# A nanobody against a Bifidobacterium adolescentis DNA-binding protein

The target is a DNA-binding protein from Bifidobacterium adolescentis.

Target sequence: MNLKARLRTAIAKRNALTVDQMAQLLSCPKQVVLNLVELGRLTPLSTNPLVFSQEEAQRGKKEYDRRQEALTEIIRLGEGLE

Starting nanobody, numbered sequentially along the chain: QVQLQESGGGLVQPGGSLRLSCAASGSSFRIYISGWYRQDPGKGRELVALITSGGRTKYAGSVKGRFTISRDNAKNTVYLEMSSLKPEDTAVYYCNAVVSIRGLGLGLFWGQGTQVTVSS

The two are predicted to dock like this:
């Protein structure tokens, strides 16, 4: 492992998000973050402690927000029929 | 985990019929809303048909009178019966479902897609 790779790894670990920080980023309860990990929609950097890289947090937020927007629209369409 | 599995796609001649199935499996869940969508290469998915838990339906204008969406709650399966098929119905068809999941609330899931090709 070269010096640049070791530095990048150290920076990623220093800047990692906790479950609480991830939940704040997604504006959701902590349990939702845990469920996203179980579903494979978030990939933690480590599991003891459970943390997420900044890159994974940003990717996961984009996916989560897109999915929540789609969910909201589908529910609105369904409620319009009732 | 909830998984959706589409089936029933294939090659059919114009004027023909197909029945697509979307079987939902997994741990304790209840389908709240489900729908069929289709996608041409390079384009977004468009709604074809939607069905609510109360059995109400919505169709794209281009398929009204030719396609019927239905659900079988006992089998956790949603169907799309397609008749009077036209070449322009050629697409990958995807099902989705909004389901209630223990501990998570409502979640959206998609199937893998099934190819429908209408050609002479």
């Amino acid at each position: 492992m070269n010096l640049k790779a070791r530095l990048r790894t150290a920076i990623a670990k220093r800047n990692a998000l906790t479950v609480d920080q991830m939940a704040q980023l997604l504006s959701c309860p902590k349990q939702v973050v845990l469920n996203l990990v179980e579903l494979g929609r978030l990939t933690p950097l480590s599991t003891n402690p459970l943390v997420f890289s900044q890159e994974e947090a940003q990717r996961g937020k984009k996916e989560y927000d897109r999915r929540q927007e789609a969910l909201t629209e589908i529910i609105r369409l369904g409620e319009g029929l009732e | 985990q909830v998984q959706l599995q589409e089936s029933g796609g294939g090659l059919v001649q114009p004027g023909g019929s197909l029945r697509l199935s979307c079987a939902a499996s997994g741990s304790s869940f209840r389908i709240y809303i489900s729908g069929w969508y289709r996608q041409d290469p390079g384009k977004g998915r468009e709604l074809v048909a939607l069905i609510t838990s109360g059995g109400r339906t919505k169709y794209a204008g281009s398929v009204k009178g030719r396609f019927t969406i239905s659900r079988d709650n006992a089998k956790n399966t949603v169907y799309l019966e397609m008749s009077s098929l036209k070449p322009e119905d050629t697409a990958v068809y995807y099902c989705n479902a909004v389901v209630s999941i223990r501990g998570l609330g409502l979640g959206l899931f998609w199937g893998q897609g099934t190819q429908v090709t209408v050609s002479s």

All structures and binding changes here are computed, and none has been confirmed by experiment.

## Around binder positions 33 and 54

The first candidate carries I33G, G54T and V98A, and it is predicted to bind far worse than the start. Originally, the binder's I33 rests against the target's I74 and I75, and V98 against L71 and I74, while G54 has no stable partner. The candidate yields no reliable pose, but shrinking I33 and V98 plausibly strips away hydrophobic contact.

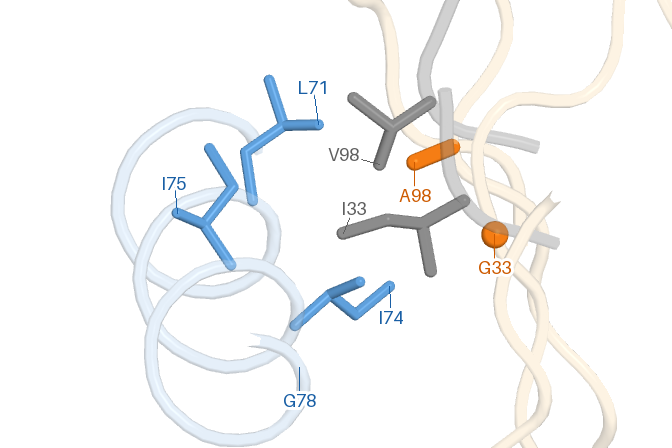
V98A and I33G near target L71, I74, I75 and G78, with old side chains gray, new ones orange and target residues blue. The close-ups each come from a single predicted structure, whose polar contacts are dashed; the text counts only contacts that most of the models share.

Against the start, S28N, G54R and R56K win on predicted affinity. The binder's new R54 forms a salt bridge with the target's E82, the likeliest source of the gain. K56 keeps the old contact with target L81, and position 28 stays off the interface. This becomes the best design so far.

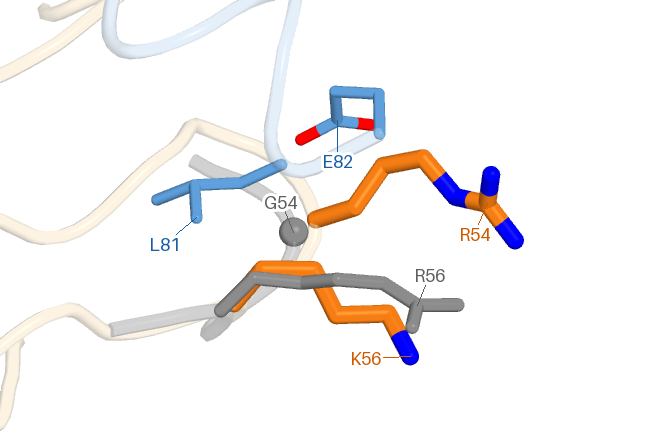
R56K and G54R beside target L81 and E82.

Should that design carry I33L, R54Y and F109L, its predicted affinity falls sharply. L33 still meets the target's I74, but uncharged Y54 gives up the E82 salt bridge, and L109 loses phenylalanine's contacts with target L39 and R41. Either loss could matter.

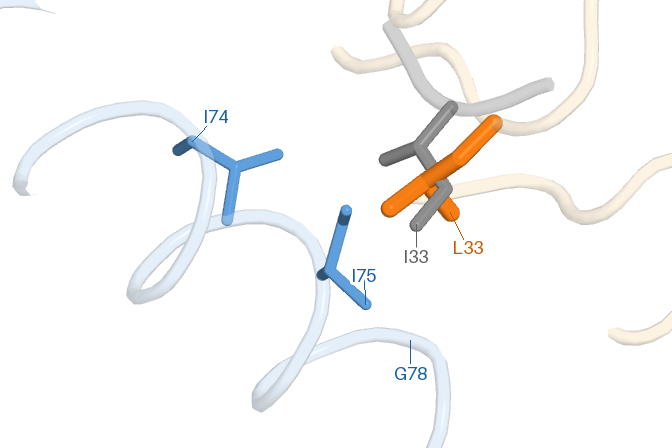
I33L beside target I74, I75 and G78.

## CDR3 and the target's helices

Introduced together, K58A, L106K and G107Q improve predicted affinity. Where glycine only grazed the target's L71, Q107 lies against L39 and hydrogen-bonds to R41, probably anchoring the loop. The binder's A58 still meets target L81, and position 106 remains peripheral. All three mutations carry forward.

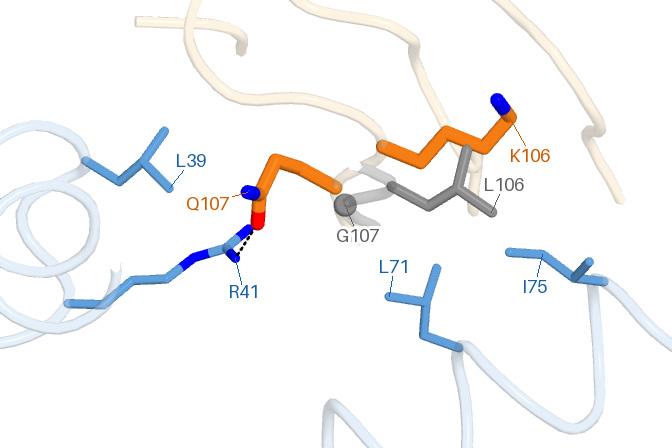
G107Q and L106K near target L39, R41, L71 and I75.

Next come S53K, I101T and Q107A, which are predicted to bind worse than the best design so far. Alanine cannot make glutamine's bond to the target's R41, and both A107 and the binder's L104 lose hold of target L39, supporting the anchor idea. Binder positions 53 and 101 had only faint contacts to begin with.

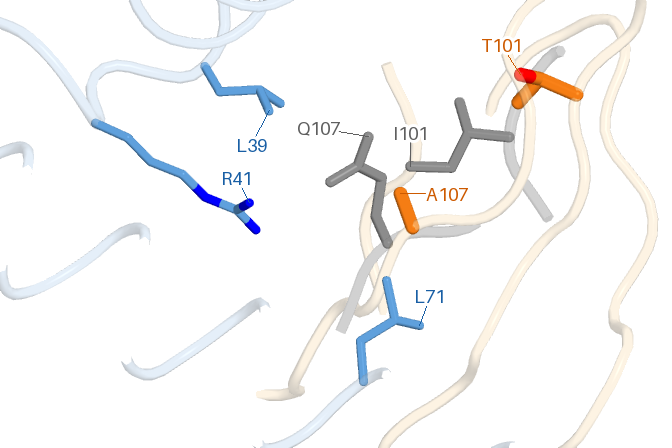
Q107A and I101T near target L39, R41 and L71.

Against the best design so far, I33L, K56A and V98P lose heavily on predicted affinity. The binder's V98 spans target L71, I74 and I75, whereas proline reaches only L71 and may distort the backbone. L33 adds contact with target I75 and A56 stays marginal, so proline is the leading suspect.

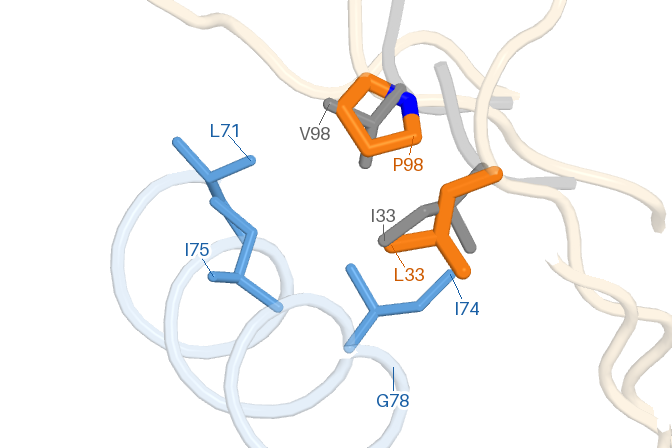
I33L and V98P against target L71, I74, I75 and G78.

With T52I, K106T and L108I, predicted affinity falls. Isoleucine lacks the hydroxyl that binder T52 uses to bond with target E82. I108 loses contact with the target's I74 and a backbone hydrogen bond to R67, which T106 settling against L71 apparently cannot offset.

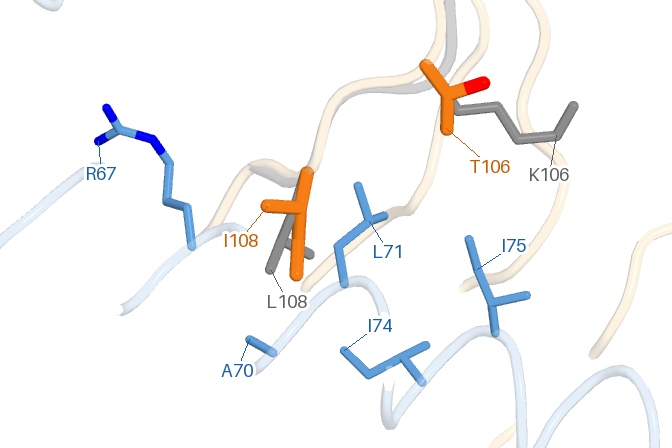
L108I and K106T near target R67, A70, L71, I74 and I75.

## The tip of CDR3 and its neighbors

Introducing I31V, R102P and L104F improves predicted affinity. F104 covers the same target residues as leucine did, N35, E38 and L39, and the binder's G103 gains a backbone hydrogen bond to N35. Neither V31 nor P102 holds the target, though proline may steady the loop and the broader ring may fit more snugly. This is now the best design so far.

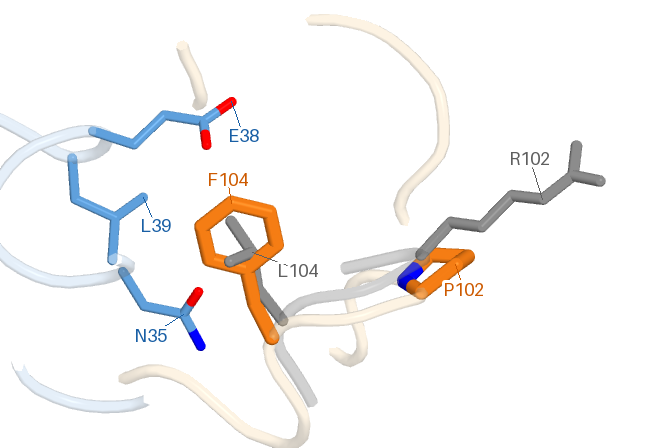
L104F and R102P near target N35, E38 and L39.

The candidate with T52W, T57V and F104G is predicted to bind far worse. Glycine leaves nothing to cover the target's N35, E38 and L39. Bulky W52 keeps only target G78, losing L81 and the bond to E82, while V57 drops a faint L81 contact. Both flanks of the interface appear to suffer.

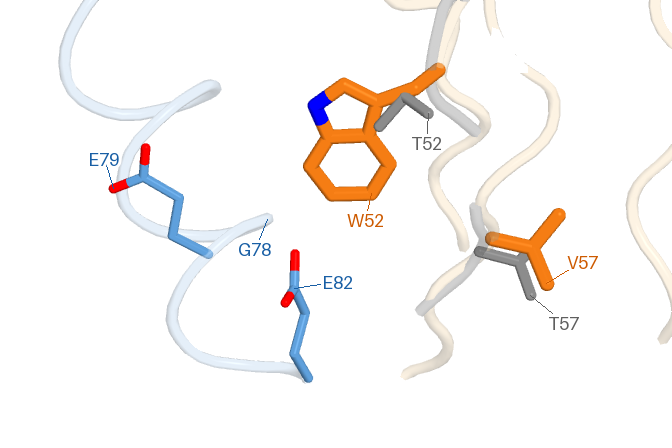
T52W and T57V near target G78, E79 and E82, with the old binder laid onto the new pose.

Compared with the best design so far, Y32W, G103N and F104Q lose on predicted affinity. W32 gains contact with the target's I75 and E79, and Q104 hydrogen-bonds to E38. However, N103 loses glycine's backbone bond to target N35, and a polar amide probably covers L39 less well than a ring.

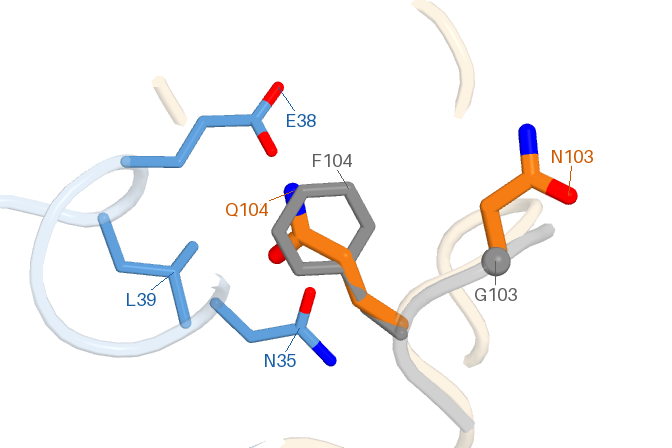
F104Q and G103N beside target N35, E38 and L39.

If the binder takes R54N, F104L and Q107R, its predicted affinity drops steeply. Neutral N54 cannot form a salt bridge with the target's E82, and L104 slides from E38 and L39 toward Q31 and V32. R107 bonds to target N35 but puts a positive charge near R41, likely trading a hydrogen bond for repulsion.

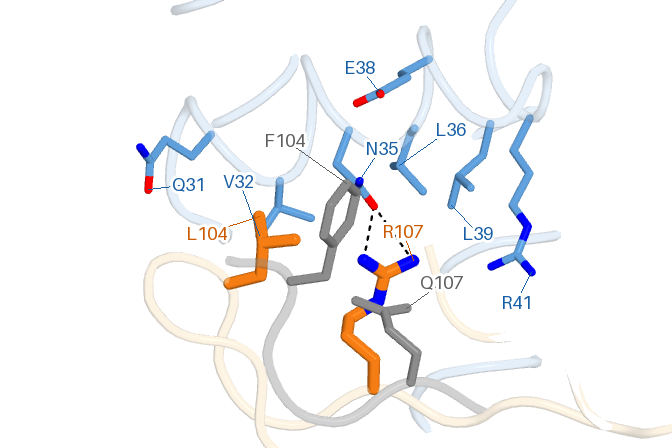
Q107R and F104L near target Q31, V32, N35, L36, E38, L39 and R41.

L50A, R54K and F109R leave predicted affinity badly compromised. K54 preserves the salt bridge to target E82, which points suspicion elsewhere. Small A50 only skims the target's L77, where leucine sat firmly, and R109 loses phenylalanine's light contacts with L39 and R41.

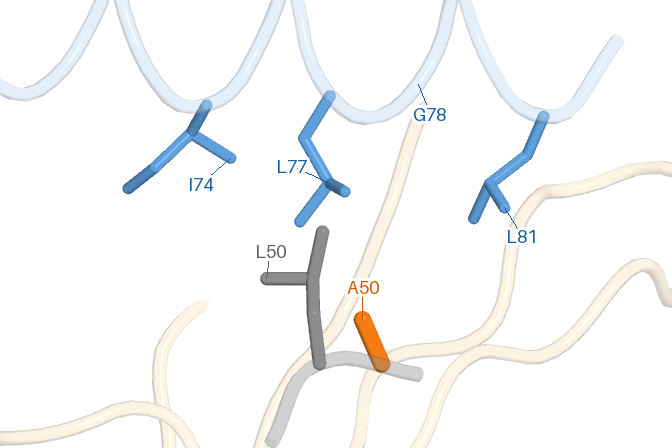
L50A near target I74, L77, G78 and L81.

The combination of L50F, T52A and L108F is predicted to bind far worse. F50 actually reaches more of the target, adding I74, G78 and L81, and CDR2 finds new bonds to E82. Yet A52 loses threonine's own bond to E82, and F108 no longer meets I74. The contacts don't readily explain so large a drop.

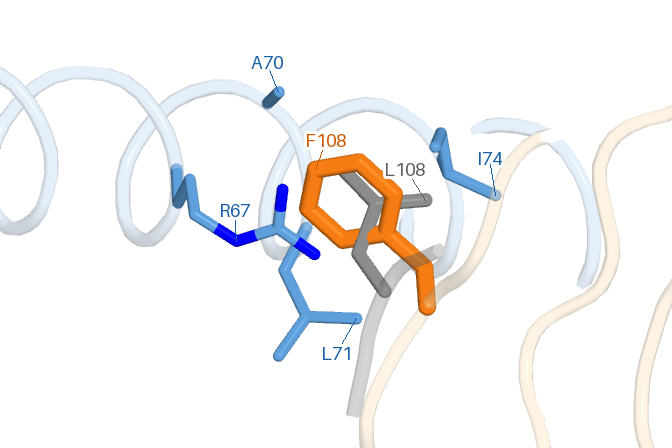
L108F beside target R67, A70, L71 and I74.

Measured against the best design so far, R54K, F104W and F109Y lose badly on predicted affinity. W104 loses the target's E38, and the binder's G103 and Q107 lose their bonds to N35 and R41, suggesting that the larger ring displaces the loop. K54 also misses the E82 salt bridge here, while Y109 remains marginal.

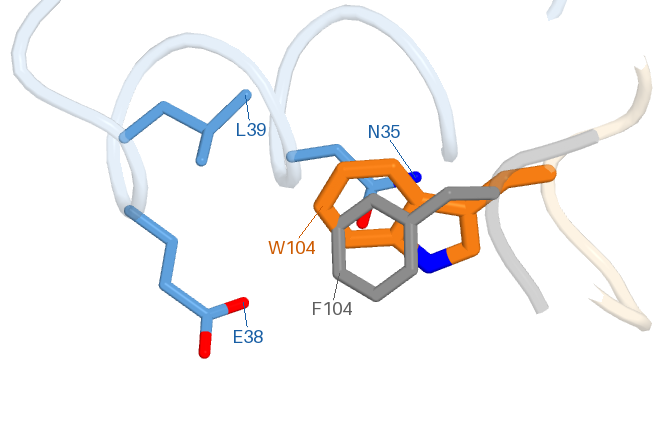
F104W beside target N35, E38 and L39.

## CDR2 and the opposite edge

Should the binder carry K56R, A58V and K106L, its predicted affinity holds about steady. R56 gains a hydrogen bond to the backbone of target G78, while V58 gives up L81 and L106 loosens on I75. These edge positions seem forgiving, or the changes cancel. The best design so far stays.

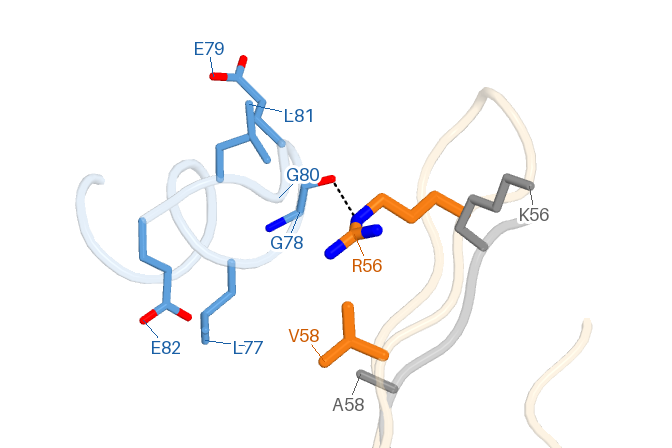
K56R and A58V near target L77, G78, E79, G80, L81 and E82.

With L50I, R54K and K106M, predicted affinity is roughly conserved. K54 keeps the salt bridge to target E82, so lysine can evidently stand in for arginine. I50 stays hydrophobic but touches the target's L77 more lightly, and M106 trades I75 for a brush with L71. None is carried forward.

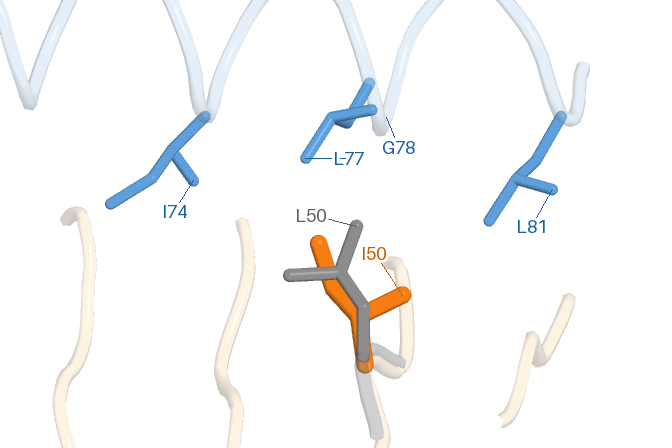
L50I near target I74, L77, G78 and L81.

The T52D, A58M and N96R candidate is predicted to bind far worse. D52 loses the target's G78 and the bond to E82, whose negative charge probably repels it. M58 keeps the contact with target L81. R96 only brushes A70 and I74, a nonpolar surface ill suited to a charge.

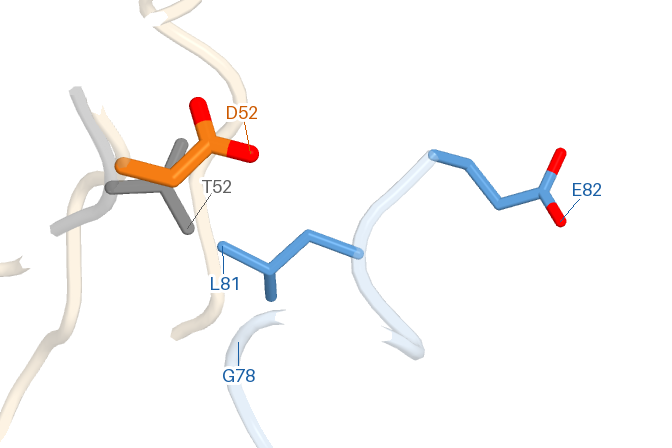
T52D near target G78, L81 and E82.

Against the best design so far, Y32K, L50E and R54Y lose by a wide margin on predicted affinity. No dependable pose emerges, so the explanation rests on the old contacts. E50 would put a charge against the target's L77, and Y54 cannot form a salt bridge with E82. Binder Y32 had only grazed target E79.

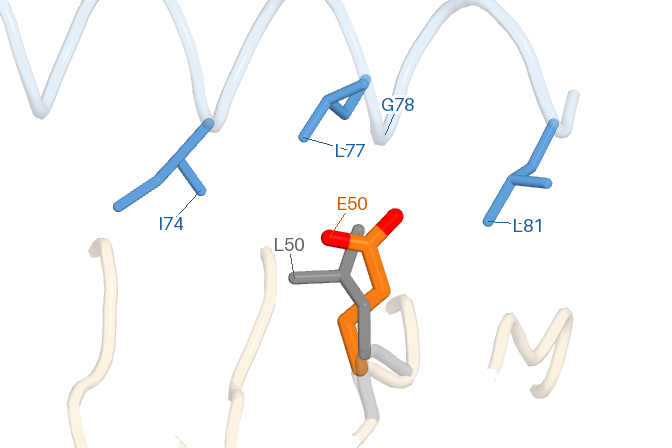
L50E near target I74, L77, G78 and L81, with the variant laid onto the earlier design's pose.

Give the binder Y32N, L108I and F109I, and its predicted affinity falls sharply. N32 and I109 lose the light contacts their aromatic predecessors made. I108 still meets the target's A70, L71 and I74, but its backbone bond shifts from R41 to R67, and binder Q107 leaves target L39. A subtly reshaped CDR3 may be responsible.

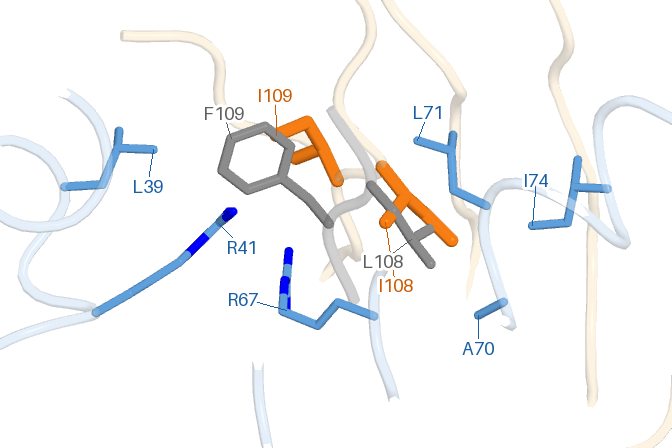
L108I and F109I near target L39, R41, R67, A70, L71 and I74.

## The whole interface

The best design overall carries S28N, I31V, G54R, R56K, K58A, R102P, L104F, L106K and G107Q. It is predicted to bind far better than the start, with a confidently modelled interface.

Final sequence: QVQLQESGGGLVQPGGSLRLSCAASGSNFRVYISGWYRQDPGKGRELVALITSRGKTAYAGSVKGRFTISRDNAKNTVYLEMSSLKPEDTAVYYCNAVVSIPGFGKQLFWGQGTQVTVSS

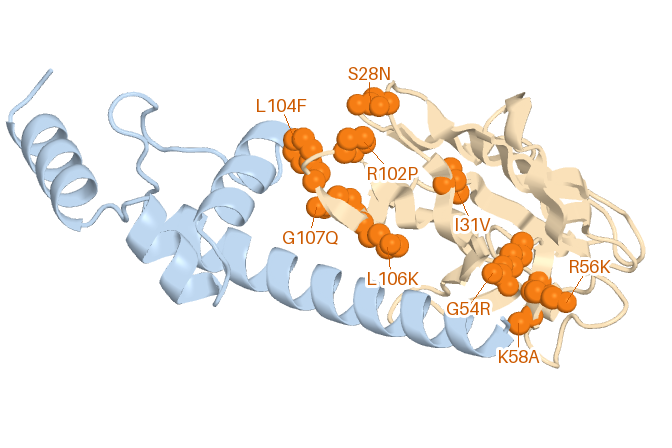
The final complex, with the target pale blue, the binder pale orange and side chains that differ from the start as orange spheres.

Because mutations came in groups, each position's role is an inference. The predictions favor a hydrophobic center, with binder I33, V98 and L108 covering the target's A70, L71, I74 and I75, and leucine or isoleucine at binder position 50 facing L77.

At one flank, the target's E82 favors a hydrogen bond from binder T52 and a positive charge at 54, with arginine forming the salt bridge more consistently than lysine. At the other, the models favor binder G103 and F104 against the target's N35, E38 and L39, and neutral, polar Q107 bonding to R41. Binder positions 56, 58 and 106 look more tolerant.

The predictions argue against shrinking the central side chains, replacing L108 or F109, or putting a much smaller or larger residue at 104. They also disfavor acidic residues at binder positions 50 and 52, and a positive charge facing the target's R41.